The target is phosphoribosyl-ATP pyrophosphohydrolase from Hyphomicrobiales.

Target sequence: MDTKPLNGEQALIEFIEKFEASRDPALWAKLIREELEEVEEAFADFIKELVDLGYVMMGFHAVTKTDKDVEDNIDEEMMAKVERFSDLLPFINMIFSGVGQRAFKAVHESNMSKLGDDGKPIRREDGKILKGPNYKAPDIRSLIWN

Starting minibinder sequence: LNFFILFAYFYLVFTGNGENEEEVLEEAIEWNKRALRKYLKKKGNDDPEEAAEELEKKIKELAAEIKAFRQQ

Backbone model:
């Protein structure tokens, strides 16, 4: 009998037999629903991080629009990290272009909620704006799935 | 290069609203070409204009693709 996990169906039969896993379809249906929930959450997190990336890129554009040392702040490490990412651009364009502006609005409103109780920003030593006590995380999941 | 295409992508997606597409595209092209030229010249590249022209072409293609996906 071929027990090699070279075939997806055979791999699952091997697992079920070796571990004496349940053969109850109701359990496997429940597991499917659980993994769908996790995929939905991971995808929403991915969309949120895409917005965060774009948000800081927009910030960079805003502060360098008048030729302020743009070339001194683009380094080879950053270029190398983006190189692999850009191969995904067609996929990103397909999944993000329709929801991106709405997701950006949600993240912008979330970022504007970072003010402290005195109505003033809280800053890290390097100047990054930190989350204040009234911070509200963006609800990206509802934008994508509901 | 790919880095500047990514900048243009987010700028086009976040700033375009269907009414300002021409202005937004012009700014995306202008800023990214200028940034690319400065970066390449700093790296000793003597022919930044060929790369800048290719970047403009790719940004225009990207804008059309974004519009198509938004209309679905």

All structures, and all gains or losses in binding, are computed rather than measured.

The first mutant is L1A+F14Y+E27Q. Binder L1 grazes target M79, F14 in helix 1 lies against target V51, G54, M58, F96, G100 and F104, and E27 in helix 2 hydrogen-bonds to target H61. Predicted affinity falls sharply, and no reliable complex emerges. The largely nonpolar site around F14 may not accommodate a hydroxyl, though the other substitutions could also be responsible.

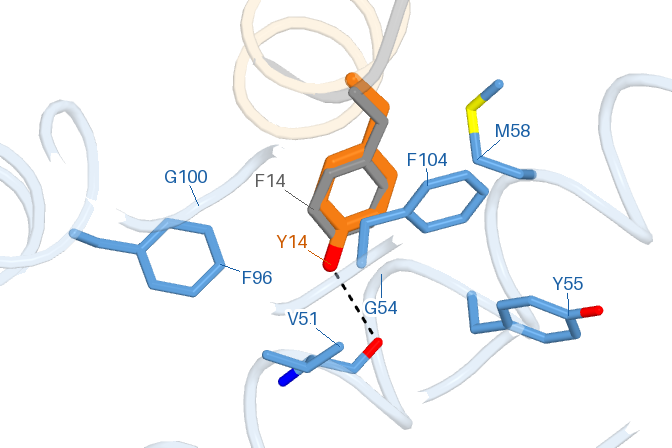
F14Y is shown with target V51, G54, M58, F96 and F104, with the old side chain gray, the new one orange and target residues blue. The close-ups each come from a single predicted structure, whose polar contacts are dashed; the discussion ignores those that don't recur across predictions.

In F4Y+Y39H+E65V, the original F4 touches target I74, Y39 in helix 2 covers target I74 and M79, and E65 in helix 3 hydrogen-bonds to target N93. The combination is computed to be strongly unfavorable, and the binder's placement is uncertain. More polar rings beside I74, or removal of the bond to N93, could account for this.

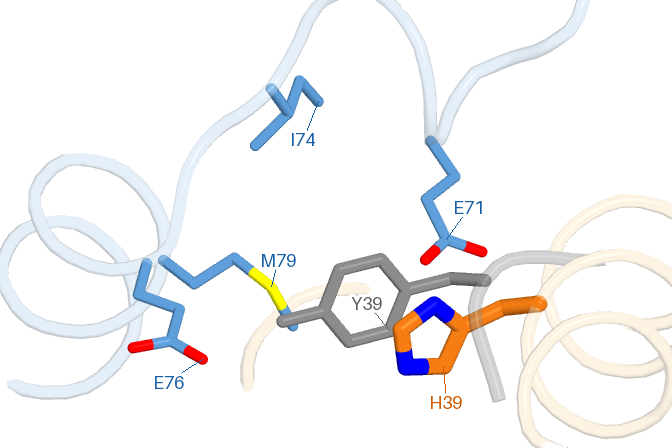
Y39H is shown with target E71, I74, E76 and M79.

N2Y+K42R replaces an asparagine at the start of helix 1 that hydrogen-bonds to target E83 and S86, and a helix 2 lysine paired with target D72. This mutant is predicted to bind more weakly. Y2 touches E83 and S86 without bonding to them, while R42 bonds to the target E71 backbone and makes no salt bridge. The forfeited polar interactions or the bulk of tyrosine may be the cost.

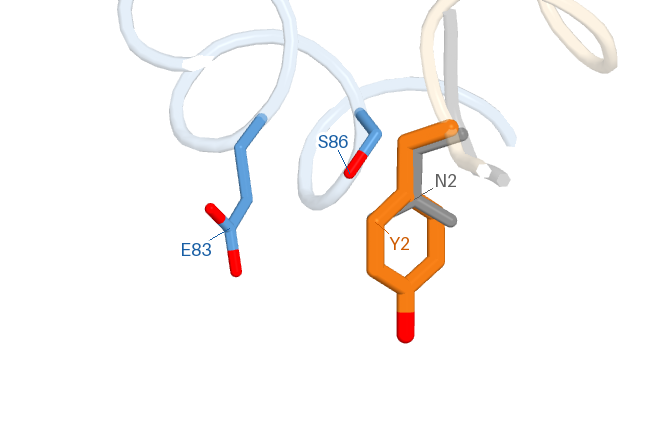
N2Y is shown with target E83 and S86.

Y9M+F14T+R34Y alters F14 along with Y9, which rests against target L89, I92, N93 and F96 and hydrogen-bonds to S97, and R34, which forms a salt bridge with target D67. The result is a large predicted loss, with no dependable binding geometry. Helix 1 gives up aromatic surface as helix 2 gives up a charge pair, and these effects cannot be separated.

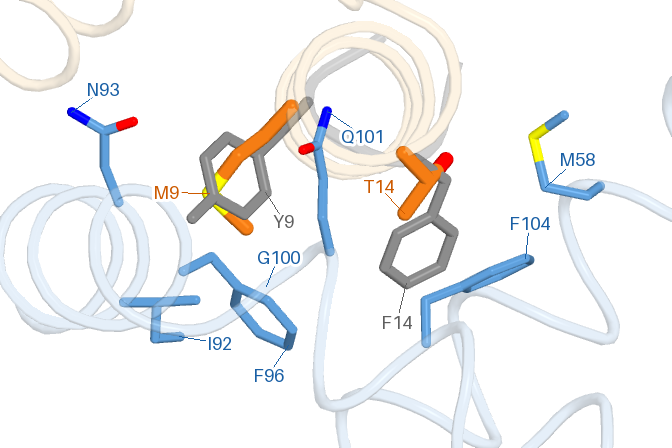
F14T and Y9M are shown with target M58, I92, N93, F96 and F104.

F10H+K43R changes F10, seated among target L50, L53, G54, M57 and F96, and K43, which pairs with target E76. Predicted affinity drops steeply, and the complex cannot be modelled with confidence. Since arginine preserves the charge at position 43, the likelier cause is a polar imidazole in a hydrophobic pocket.

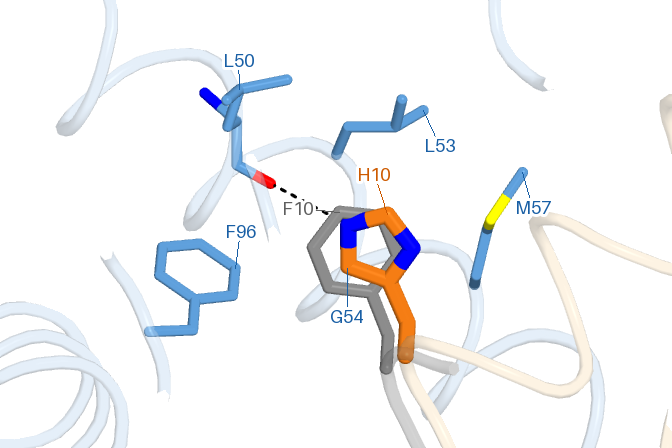
F10H is shown with target L50, L53, G54, M57 and F96.

F14Q+F69L removes the ring beside target G54 and G100, together with a helix 3 ring that contacts target N93 and M94. The pair is computed to be unfavorable. Q14 hydrogen-bonds to the G54 backbone and retains M58 and F104, but no longer reaches V51, F96 or G100, while L69 trades M94 for S97. The new bond probably compensates poorly for the lost nonpolar contact.

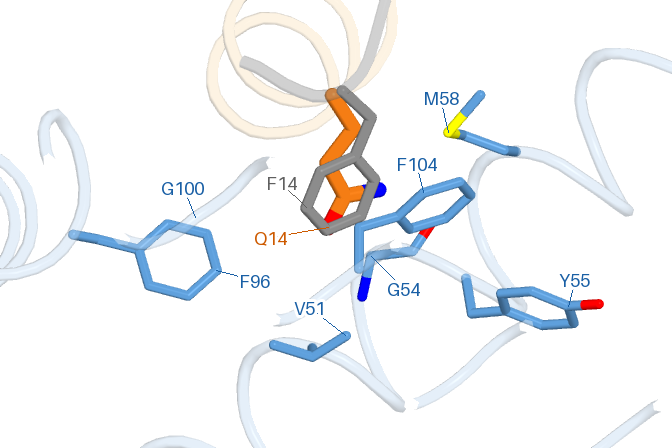
F14Q is shown with target V51, G54, M58, F96, G100 and F104.

L1F+K38E changes the terminal leucine near target M79 and a helix 2 lysine that lies along target D67, V70 and E71, bonding to the D67 backbone. A predicted loss follows. F1 remains peripheral, whereas E38 brings a negative charge close to D67 and E71, making repulsion a plausible explanation. Binder Y9 also loses its hydrogen bonds to target S97.

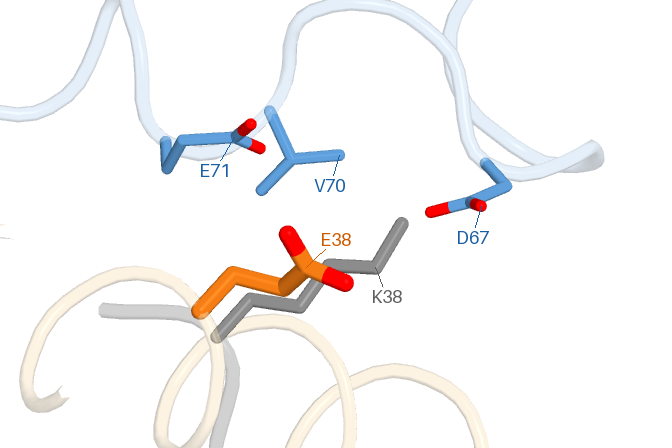
K38E is shown with target D67, V70 and E71.

A35E+Y39F affects helix 2, where A35 touches target V70 and Y39 meets target I74 and M79. The mutant is predicted to bind more weakly. F39 keeps the contacts of tyrosine, but E35 finds no stable partner. A carboxylate is probably ill suited to facing valine on an otherwise acidic stretch, although the missing hydroxyl may also matter.

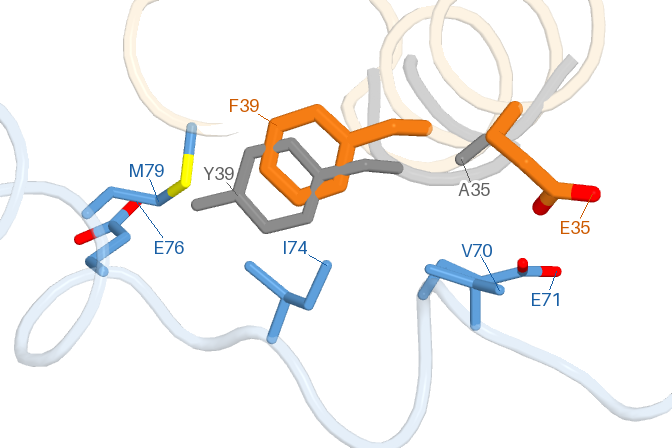
Y39F and A35E are shown with target V70, E71, I74 and M79.

F7Q+Y9F+K38A replaces F7, which contacts target M57 and F60, as well as Y9, bonded to target S97, and K38, beside target D67 and E71. Predicted affinity rises, and this mutant becomes the parent sequence. Q7 retains M57, F9 keeps L89, I92, N93 and F96 without bonding to S97, and A38 touches D67 and V70. Binder W31 gains contact with target T64. The smaller side chains may let the helices settle more comfortably, but the contacts do not clearly explain the gain or assign it to one substitution.

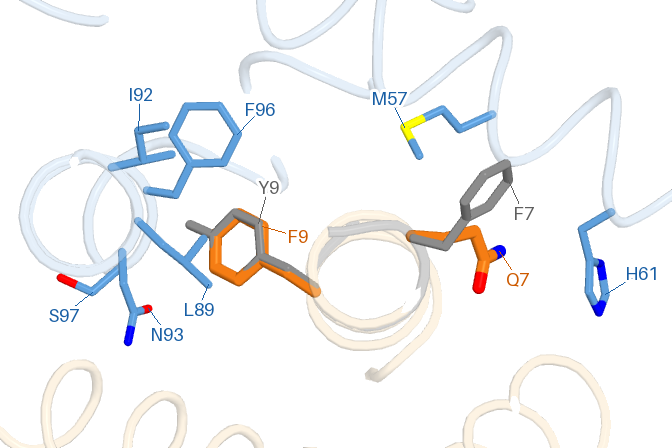
Y9F and F7Q are shown with target M57, H61, L89, I92, F96 and S97.

In N2G+G16M, the parent's N2 touches target S86 and hydrogen-bonds to E83, while G16, in the loop after helix 1, bonds to target Q101 through its backbone. The change is computed to be favorable, and the parent sequence now includes both substitutions. G2 bonds to E83 through its backbone, and M16 only brushes Q101. Binder F3, Y11 and V13 pick up target F60, M58 and G100, respectively, suggesting that helix 1 seats better, though either substitution could be the cause.

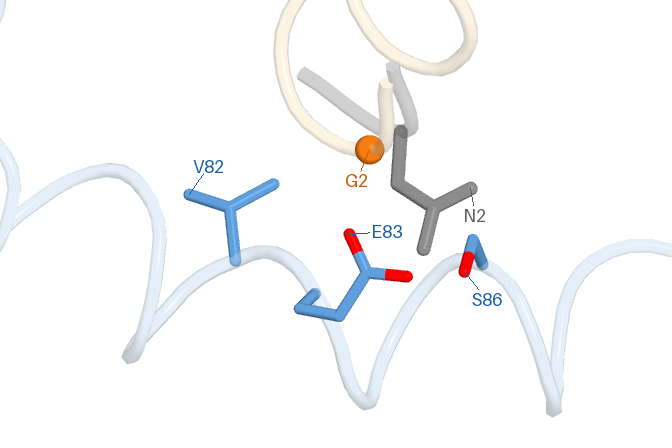
N2G is shown with target V82, E83 and S86.

F10V+M16Q changes the ring in the pocket formed by target L50, L53, G54, M57 and F96, and the loop methionine near target Q101. Predicted binding is much weaker. Q16 makes a backbone hydrogen bond to Q101, but V10 reaches only G54. Valine probably leaves the pocket underfilled, and its branched side chain is also less suited to a helix.

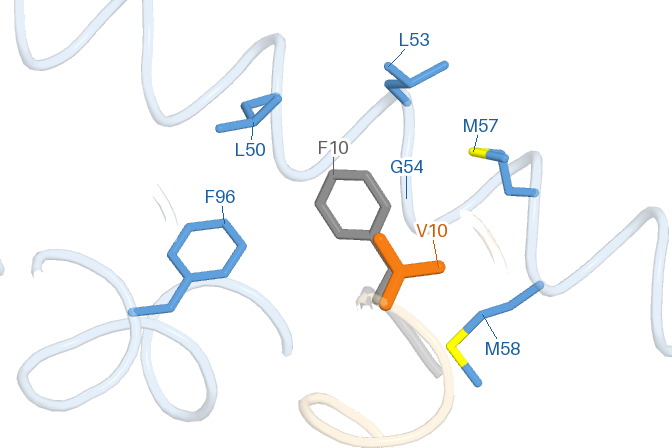
F10V is shown with target L50, L53, G54, M57 and F96.

L1R+F10A+F69L alters the same pocket residue, plus L1 at the fringe of target M79 and E83, and F69 against target N93 and M94. Predicted affinity falls. R1 stays marginal, L69 keeps only N93, and A10 touches only G54, again suggesting an unfilled pocket. The predicted loss is milder than in the valine mutant, perhaps because alanine favors helices, but the accompanying substitutions differ.

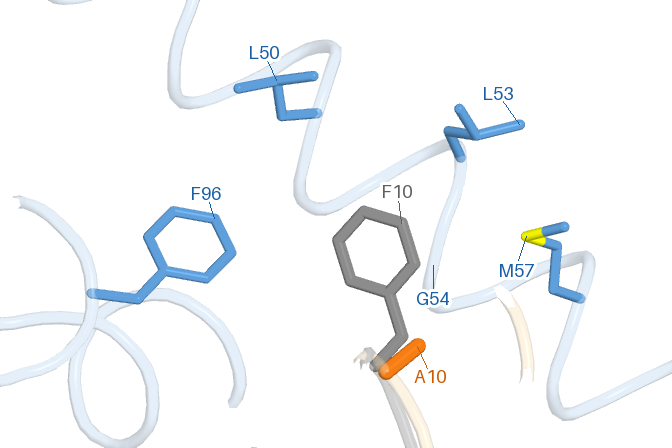
F10A is shown with target L50, L53, G54, M57 and F96.

I5V+F10L shortens I5, which has only glancing contact with target L89, and puts an aliphatic side chain in the F10 pocket. This is computed to be highly unfavorable. V5 remains peripheral, and L10 keeps target L50, L53, G54 and F96 but loses M57, while binder F3 loses target F60. Leucine preserves more contacts than alanine, yet its mutant fares worse, so filling alone does not explain the results. The flat shape of phenylalanine may matter.

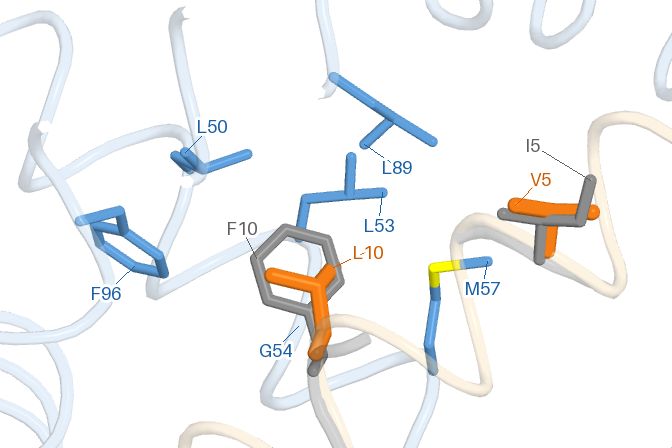
F10L and I5V are shown with target L50, L53, M57, L89 and F96.

F3L+F9Q+W31Y replaces three aromatic residues. F3 nestles among target M57, F60, I74, M78, M79 and V82, F9 lies along target L89, I92, N93 and F96, and W31 meets target F60, H61 and T64. The mutant is predicted to bind far more weakly. L3 and Y31 both lose F60, and Q9 and binder F14 both lose F96. New hydrogen bonds from Q9 to the L89 backbone and from Y31 to T64 apparently cannot replace this aromatic packing.

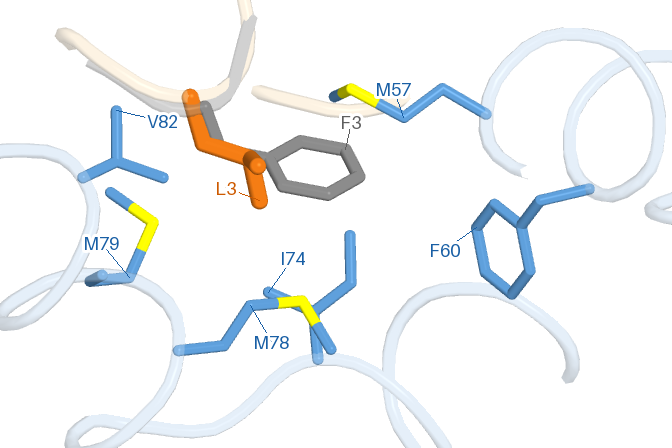
F3L is shown with target M57, F60, I74, M78, M79 and V82.

L6N+I66P+R70Q changes L6, which sits against target M57, V82 and F85, and the helix 3 residues I66 and R70, which skim the target near S97. A large predicted loss results. N6 hydrogen-bonds to target S86 and touches V82 and L89 but gives up M57 and F85, while P66 and Q70 make no persistent contact. Both an amide in a nonpolar site and a proline within a helix are plausible causes.

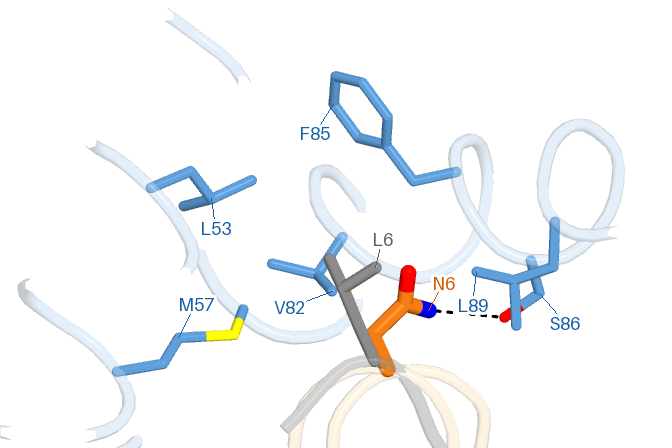
L6N is shown with target M57, V82, F85, S86 and L89.

Q7W+Y11M enlarges Q7, which touches target M57, and replaces Y11, which lies against target M58 and H61. The mutant is computed to be unfavorable. W7 bonds to the M57 backbone and extends to target F60, H61 and I74, and M11 keeps the partners of tyrosine. However, binder F3, V13 and F14 lose target F60, G100 and M58, respectively. Tryptophan may gain its contacts by displacing its neighbors, though Y11M could also contribute.

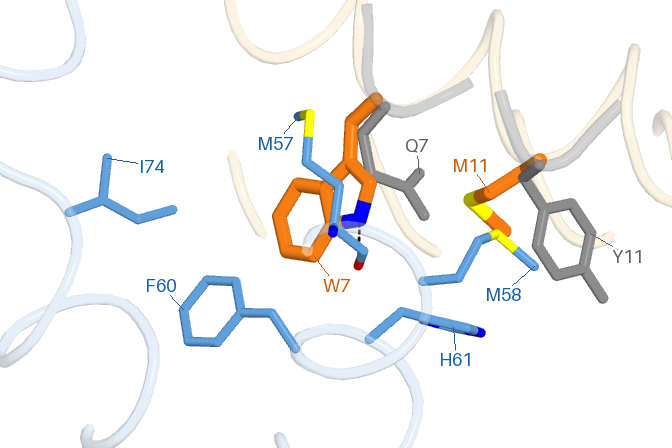
Q7W and Y11M are shown with target M57, M58, F60, H61 and I74.

The best design carries N2G+F7Q+Y9F+G16M+K38A. It has a confidently modelled interface and is predicted to bind much more tightly than the starting minibinder.

Final sequence: LGFFILQAFFYLVFTMNGENEEEVLEEAIEWNKRALRAYLKKKGNDDPEEAAEELEKKIKELAAEIKAFRQQ

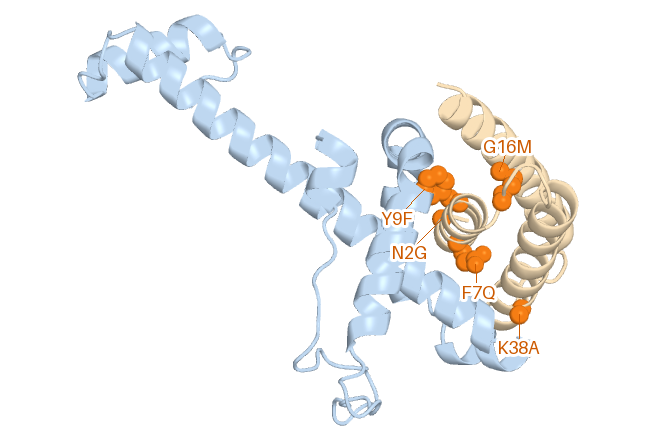
The final complex is shown with the target pale blue, the binder pale orange and side chains that differ from the start as orange spheres.

For this target, the predictions favor a hydrophobic face on binder helix 1. F3 and L6 cover the region around target M57 and V82, F9 lies along target L89 to F96, and F10 and F14 occupy nonpolar sites around target G54. Support for phenylalanine is strongest at positions 10 and 14, where every mutant with a replacement gives a predicted loss, although each also carries other substitutions. Binder Y11, W31, Y39 and F69 add aromatic contacts. Around them, the best design retains polar pairs from binder E27, R34, K43 and E65 to target H61, D67, E76 and N93, respectively.

The models also favor modest side chains beside this core, with glycine at position 2, glutamine at 7 and alanine at 35 and 38. They argue against polar or smaller residues in the hydrophobic sites, acidic residues facing target D67 to E71, and probably proline within a helix. Extra contacts or hydrogen bonds do not bring a predicted gain in the mutants that also disturb the core's nonpolar packing.